# Designing a nanobody against a cyanobacterial acetyltransferase

The target was a GNAT family N-acetyltransferase from Cyanophyceae, possibly just one domain of it. The site combined a strand near its N-terminus with a helix near its C-terminus.

Target sequence: MEETIRIRAINRQDWDRVLKGFEAQNMQQVLEVVRSDGQKAGTICESQDGKCYVNGHPETDYASLQAAATALMKGEAES

Starting nanobody: EVQLQESGGGLVQAGGSLRLSCAASGSSIRGLVGGWYRQAPGKQREVVAVILGDGIKFYVDSVKGRFTISRDNAKNTVYLQMNSLKPEDTAVYYCNVENLGPPRWREWGKGTLVTVSS

Computed backbone of the complex, before any changes:
């Protein structure tokens, strides 16, 4: 069962390929979120100004990684 | 106004265990988001573990299976149990607590140093 969710930092060299709707130069961190069975739950992006996003959804910013993670796990924004 | 006090850091041998505590005062942390982050010298602060308001837990890959985040509402405290410690876990560990709803707020602890020697 899914008792833990994994967070993996994506190497900067891969950001242009991974990001959807964002410029790599504006990001400071890109995190892949992976379920225990290996299925990708989504990707969280943190911009240089500290706002967080679910990848592919630049229209909705979150004040923190934790806010973005909450939205992702509720299924309100998937990518 | 919420204040966070971390404790439990220190020097430990590789393979050892530590339990970090993040005691909150001033307001209940029931249903709030808790997190542990760490910053090693010369590196950016990174997420270690997060516990969401509904109890879903996240861990960075490098600590999965070794660290456990938990929240005790009766003691108003967020914990990080760290087992099988490695020298690369050496860092200053910071907790936070965050209320995502109105009003939105987030508070950070002052940090507690964990040093893992070989």
């Amino acid at each position: 069962m899914e008792e833990t969710i994994r967070i993996r930092a994506i190497n900067r060299q891969d950001w242009d390929r991974v990001l959807k709707g964002f410029e790599a130069q504006n990001m400071q961190q890109v995190l892949e979120v992976v379920r225990s069975d290996g299925q990708k739950a989504g990707t969280i992006c943190e911009s240089q100004d500290g706002k967080c996003y679910v990848n592919g959804h630049p229209e909705t910013d979150y004040a923190s990684l934790q806010a973005a993670a909450t939205a992702l796990m509720k299924g309100e924004a998937e990518s | 106004e919420v204040q966070l006090q971390e404790s439990g850091g220190g020097l430990v041998q590789a393979g050892g265990s530590l339990r970090l505590s993040c005691a909150a005062s001033g307001s209940s942390i029931r249903g709030l988001v808790g997190g542990w982050y760490r910053q090693a010298p010369g590196k950016q602060r990174e997420v270690v573990a997060v516990i969401l308001g509904d109890g879903i837990k996240f861990y960075v890959d490098s600590v999965k299976g070794r660290f456990t985040i938990s929240r005790d509402n009766a003691k108003n405290t967020v914990y990080l149990q760290m087992n099988s410690l490695k020298p690369e876990d050496t860092a200053v560990y910071y907790c936070n607590v965050e209320n995502l709803g109105p009003p939105r707020w987030r508070e950070w602890g002052k940090g507690t140093l964990v040093t893992v020697s070989s």

The nanobody's CDR2 paired with the target strand around Ile5 and Ile7, while all three CDRs met the target helix around Gln66. Numbering runs sequentially along each chain, not by an antibody scheme. Every structure and outcome here was computed, not measured. All mutations were in the nanobody, each made on the best design so far, called the parent.

1. Lys57→Arg/Phe58→His was expected to be a much weaker binder than the starting design, and could not be placed confidently on the target. In CDR2, Lys57 had made a backbone hydrogen bond to target Ile5, and Phe58 had touched target Ile5, Ile7, Val33, Ala69 and Met73. Polar histidine may have suited that greasy patch poorly, though arginine could share the blame.

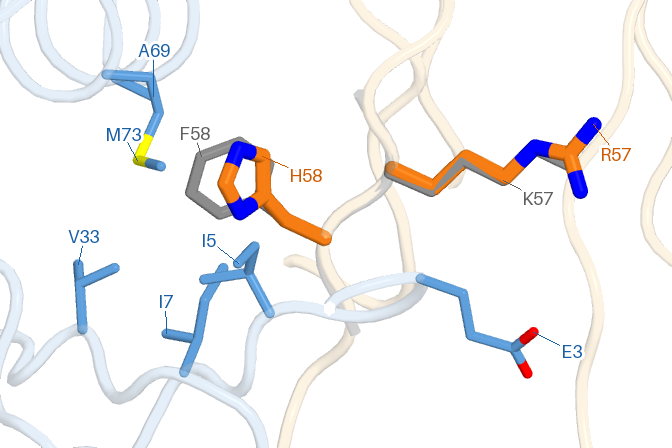
Lys57→Arg/Phe58→His laid onto the parent's pose near target Ile5, Ile7 and Met73, with old side chains gray, new ones orange and target residues blue. These views use one predicted model apiece and draw its polar contacts as dashes; the text goes by what most predictions agree on, which may be fewer bonds.

2. Gly34→Ala/Val50→Ala badly underperformed in silico, leaving no reliable pose. Gly34 in CDR1 had only grazed target Gln66, while Val50 in CDR2 had rested against it. Shrinking the valine may have removed useful packing, but the two effects could not be separated.

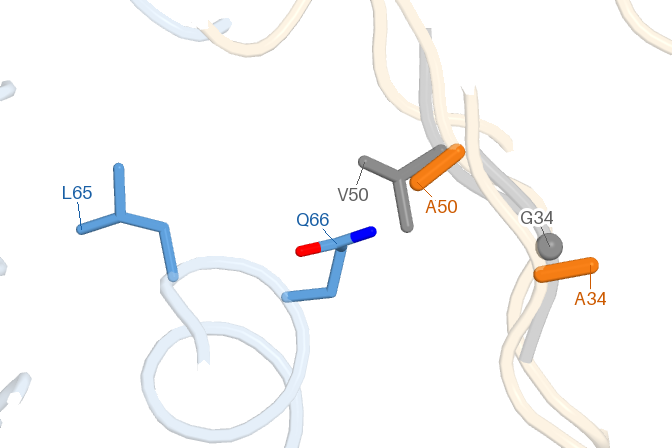
Gly34→Ala/Val50→Ala beside target Leu65 and Gln66.

3. Leu52→Lys/Tyr59→Lys was far less likely to bind, by the model, and its position was uncertain. Leu52 had touched target Met73, and Tyr59 had lain against target Thr4 while hydrogen-bonding through its backbone to Ile5 and Ile7. Two new charges in CDR2 plausibly made poor substitutes for that packing.

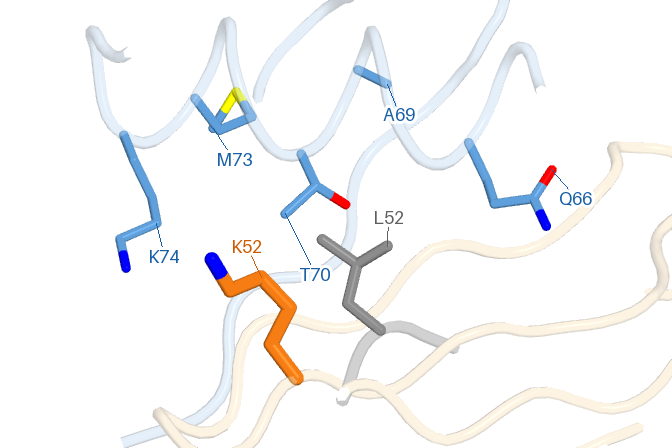
Leu52→Lys near target Ala69, Thr70 and Met73.

4. Phe58→Leu was predicted to bind better and became the parent. Leucine kept target Ile5 and Ile7 but gave up Val33, Ala69 and Met73. Fewer contacts do not explain a gain; perhaps the smaller hydrophobic side chain fitted more comfortably beside the paired strands.

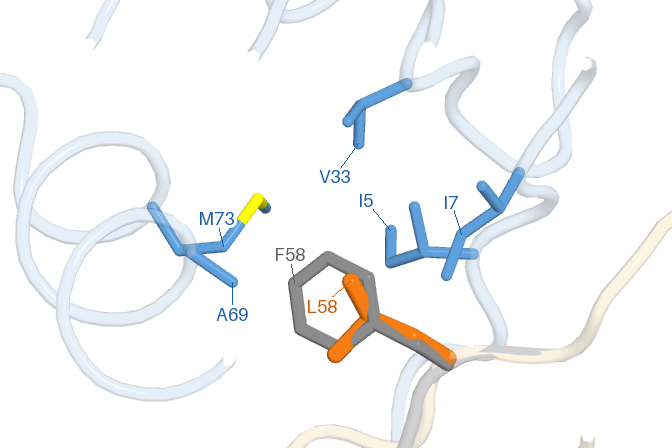
Phe58→Leu with target Ile5, Ile7, Val33, Ala69 and Met73.

5. Leu58→Asp was expected to hurt severely, and no dependable complex emerged. It put a negative charge where leucine had met target Ile5 and Ile7. Stripping water from a carboxylate is costly, and isoleucines offer nothing in return, which likely explained the loss.

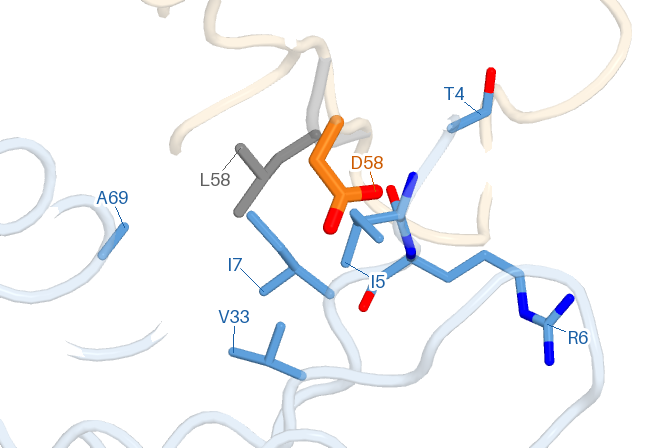
Leu58→Asp laid onto the parent's pose near target Ile5 and Ile7.

6. Val50→His/Asn96→Thr was predicted to bind much worse, with no convincing placement. Both original residues had met target Gln66, Val50 by packing and CDR3's Asn96 by a hydrogen bond. Either change could have disturbed that glutamine's surroundings.

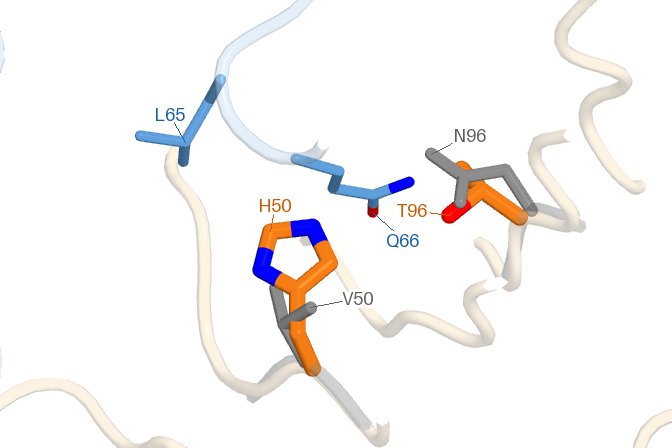
Val50→His/Asn96→Thr laid onto the parent's pose beside target Leu65 and Gln66.

7. Val50→Phe/Leu52→Trp performed about like the parent in silico and was not kept. Phe50 touched target Leu65 as well as Gln66, while Trp52 traded target Met73 for Ala69 and a hydrogen bond to Thr70. Elsewhere, binder Lys57 lost its salt bridge to target Glu2. There seemed to be room for large rings along the helix, without net benefit.

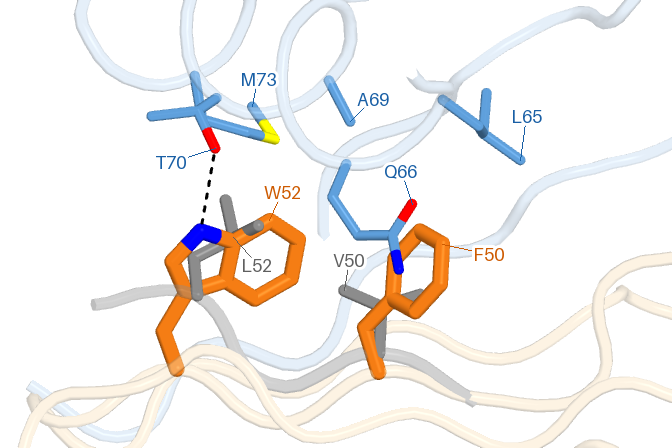
Val50→Phe/Leu52→Trp against target Leu65, Gln66, Ala69 and Thr70.

8. With Leu100→Glu/Arg104→Ile, both in CDR3, the nanobody was expected to be a far weaker binder. Glu100 kept target Thr70 and formed a salt bridge with Lys74, but lost Ala67. Ile104 touched target Ala63, as arginine had, and binder Glu98 lost its hydrogen bond to target Gln66. An exposed salt bridge may have been poor compensation for leucine's packing, though neither mutation was tested alone.

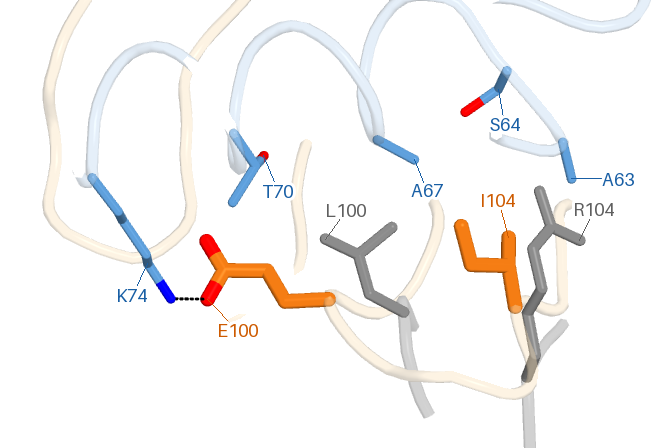
Leu100→Glu/Arg104→Ile near target Ala63, Ala67, Thr70 and Lys74.

9. Ile56→Met was predicted to bind about as well, so the parent stayed. Isoleucine in CDR2 had merely brushed target Glu3, Ile5 and Met73, whereas methionine settled against the latter two. Closer contact here apparently added little.

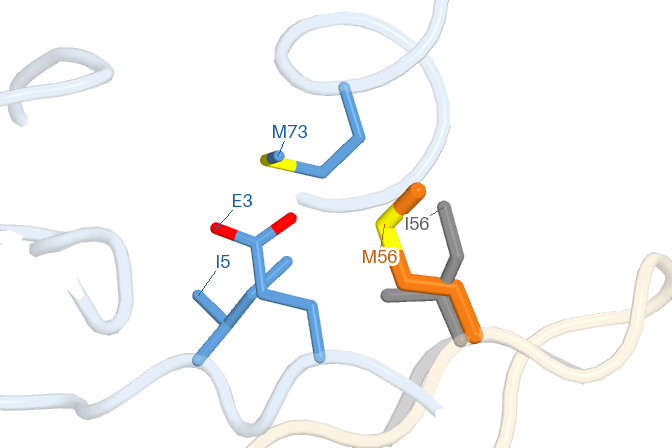
Ile56→Met with target Glu3, Ile5 and Met73.

10. Val33→Trp/Asn96→Tyr fell far below the parent in silico and yielded no trustworthy pose. CDR1's Val33 had leaned on target Gln66, and Asn96 had hydrogen-bonded to it. Two bulky rings may have crowded the glutamine.

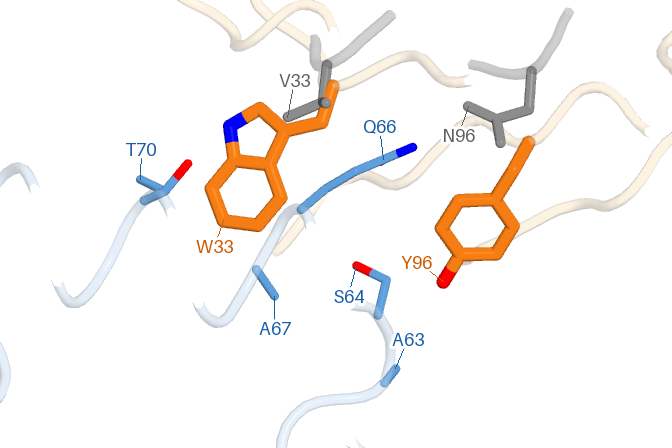
Val33→Trp/Asn96→Tyr near target Ser64, Gln66 and Thr70.

11. For Val33→Gln/Leu52→Gln, the model made binding much less likely and settled on no clear arrangement. The originals had supplied nonpolar contacts to the target helix, including Gln66. Glutamine may have been too long at position 33, too polar at 52, or both.

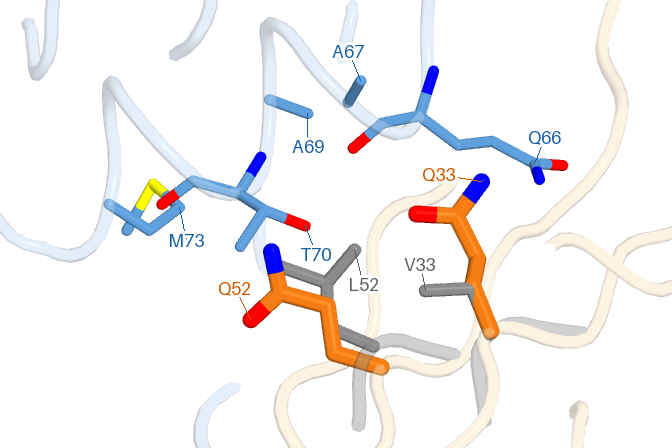
Val33→Gln/Leu52→Gln laid onto the parent's pose near target Gln66, Ala69 and Met73.

12. Ile56→Lys/Arg104→Lys was expected neither to help nor to hurt, and was set aside. Lys56 lay against target Ile5 and Met73, presumably using its hydrocarbon stem. Lys104 lost arginine's contact with target Ala63, while binder Arg106 picked up target Ser64. Both positions appeared forgiving.

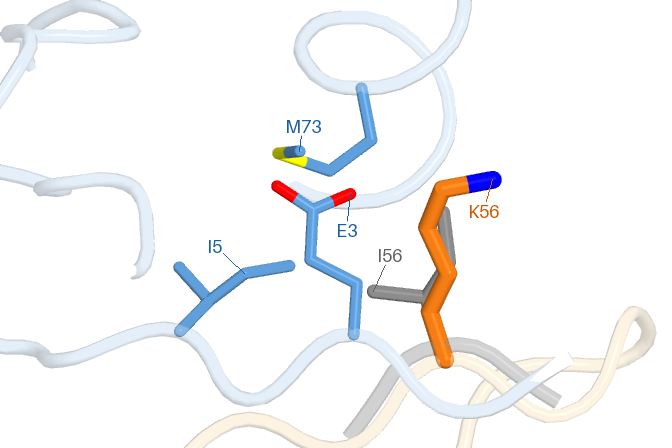
Ile56→Lys beside target Glu3, Ile5 and Met73.

13. Val33→Ser/Pro103→Asp was about as likely to bind as the parent, by the model, and was not retained. Serine replaced packing on target Gln66 with a hydrogen bond, while binder Glu98 made the opposite exchange, so the two may have cancelled. Position 103 in CDR3 had no lasting target contact before or after.

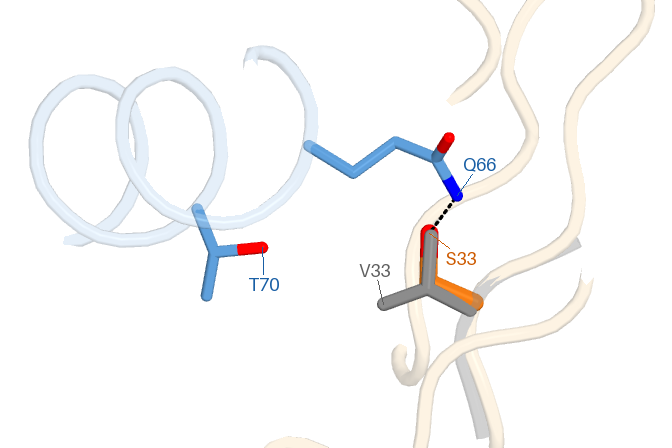
Val33→Ser with target Gln66 and Thr70.

14. Gly55→Tyr was predicted to bind far worse, and its pose was unresolved. Glycine had only skimmed target Glu2, so lost contacts explained little. The CDR2 turn may have needed glycine's backbone freedom, or lacked room for a ring.

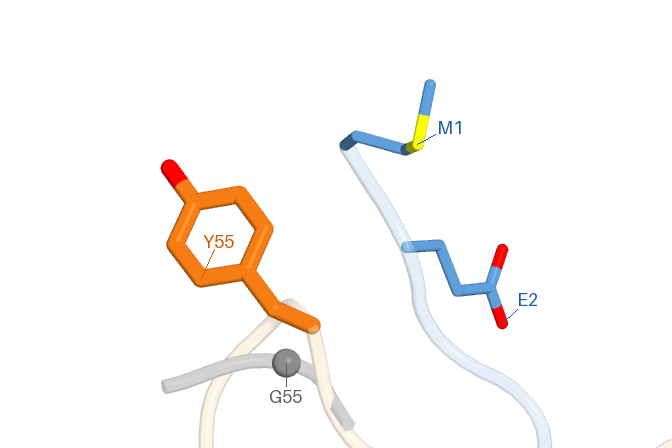
Gly55→Tyr near target Met1 and Glu2.

15. Lys57→Tyr/Arg104→Tyr outperformed the parent in silico and replaced it. Tyr57 gave up the salt bridge to target Glu2 but kept packing there, along with backbone hydrogen bonds to Glu3 and Ile5. Tyr104 still touched target Ala63. Binder Gly55 gained a backbone bond to target Glu3, framework Gln44 bonded to target Gln28, and binder Leu52 shifted from target Met73 toward Gln66. Tyrosine favors strands and may have helped extend the pairing, but neither mutation could be credited alone.

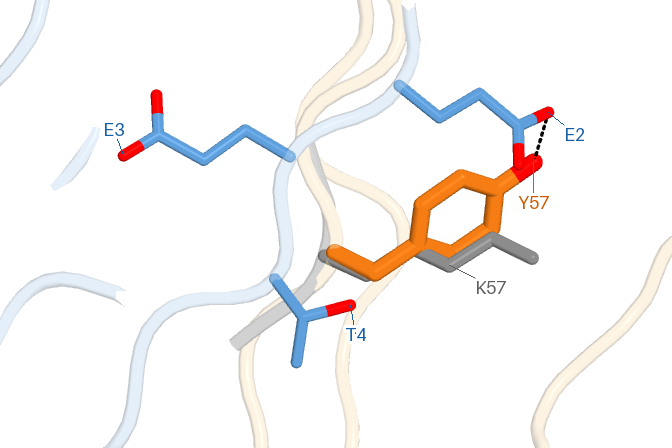
Lys57→Tyr along target Glu2, Glu3 and Thr4.

16. Leu52→Asn/Tyr59→Phe was expected to hurt greatly, and the model found no secure fit. Leu52 had touched target Gln66 and Ala69. Phenylalanine could in principle preserve Tyr59's packing on target Thr4 and its backbone bonds, so suspicion fell on the polar asparagine, although the lost hydroxyl might also have mattered.

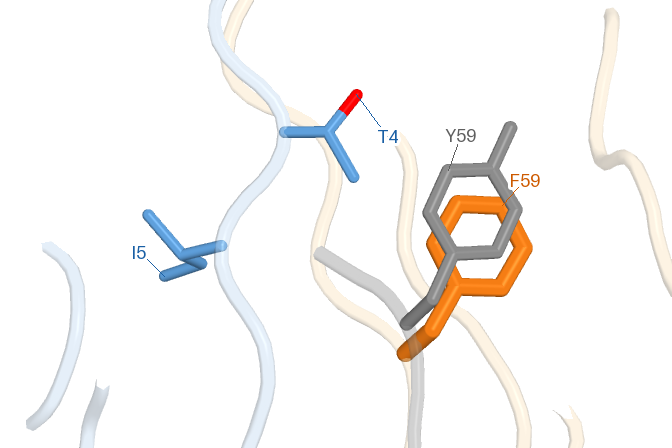
Tyr59→Phe beside target Thr4 and Ile5.

17. Val33→Ser/Gly34→Ser was expected to be a stronger binder and was carried forward. Ser33 hydrogen-bonded to target Gln66, and Ser34 lightly touched it where glycine had made no steady contact. In CDR3, Leu100 gained target Gln66 and Tyr104 gained target Ser64. Ser33 had brought no gain in design 13, so Ser34, the combination or the newer parent may have made the difference.

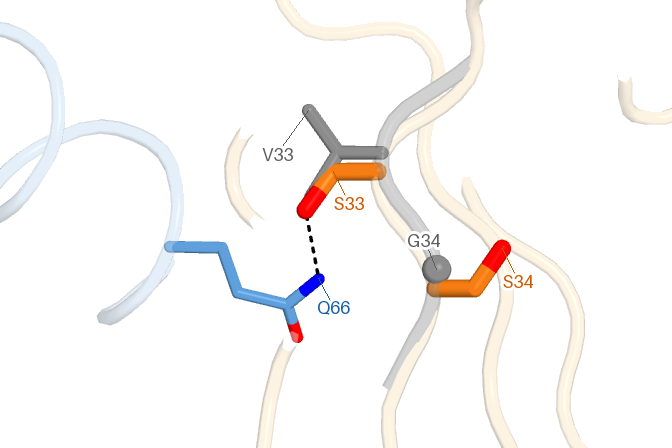
Val33→Ser/Gly34→Ser beside target Gln66.

Design 17 was the best overall, carrying Val33→Ser/Gly34→Ser/Lys57→Tyr/Phe58→Leu/Arg104→Tyr. It was predicted to bind far better than the starting nanobody, with a confidently modelled interface.

Final nanobody: EVQLQESGGGLVQAGGSLRLSCAASGSSIRGLSSGWYRQAPGKQREVVAVILGDGIYLYVDSVKGRFTISRDNAKNTVYLQMNSLKPEDTAVYYCNVENLGPPYWREWGKGTLVTVSS

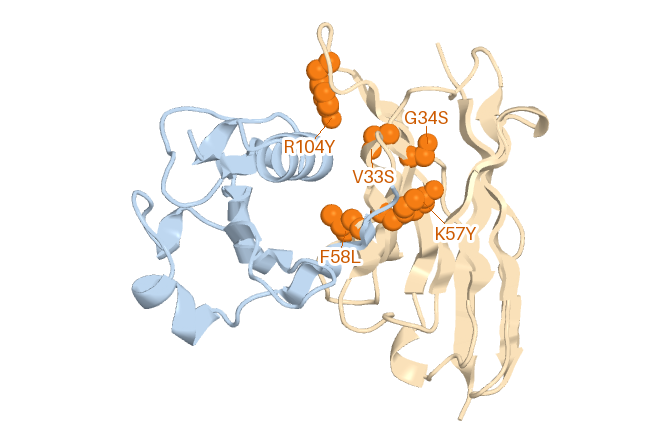
The final complex, with the target pale blue, the nanobody pale orange and side chains that differ from the start as orange spheres.

Along the target strand, the predictions favored backbone pairing from binder positions 55, 57, 59 and 61, with glycine at 55, tyrosines at 57 and 59, and Asp61 forming a salt bridge to target Arg6. Binder position 58 needed a hydrophobic side chain against target Ile5 and Ile7, with leucine preferred to phenylalanine.

On the helix, they favored surrounding target Gln66 with hydrogen bonds from binder Ser33, Tyr37 and Asn96, a small serine at 34, and hydrophobic packing from positions 50, 52 and 100. Positions 56, 103 and 104 looked more tolerant.

The clearest things to avoid were aspartate at binder position 58 and tyrosine at 55. Paired mutations also cautioned, less firmly, against lysine or polar amides at 52, alanine or histidine at 50, large side chains at 33, replacing Asn96, and trading Leu100 for a salt bridge.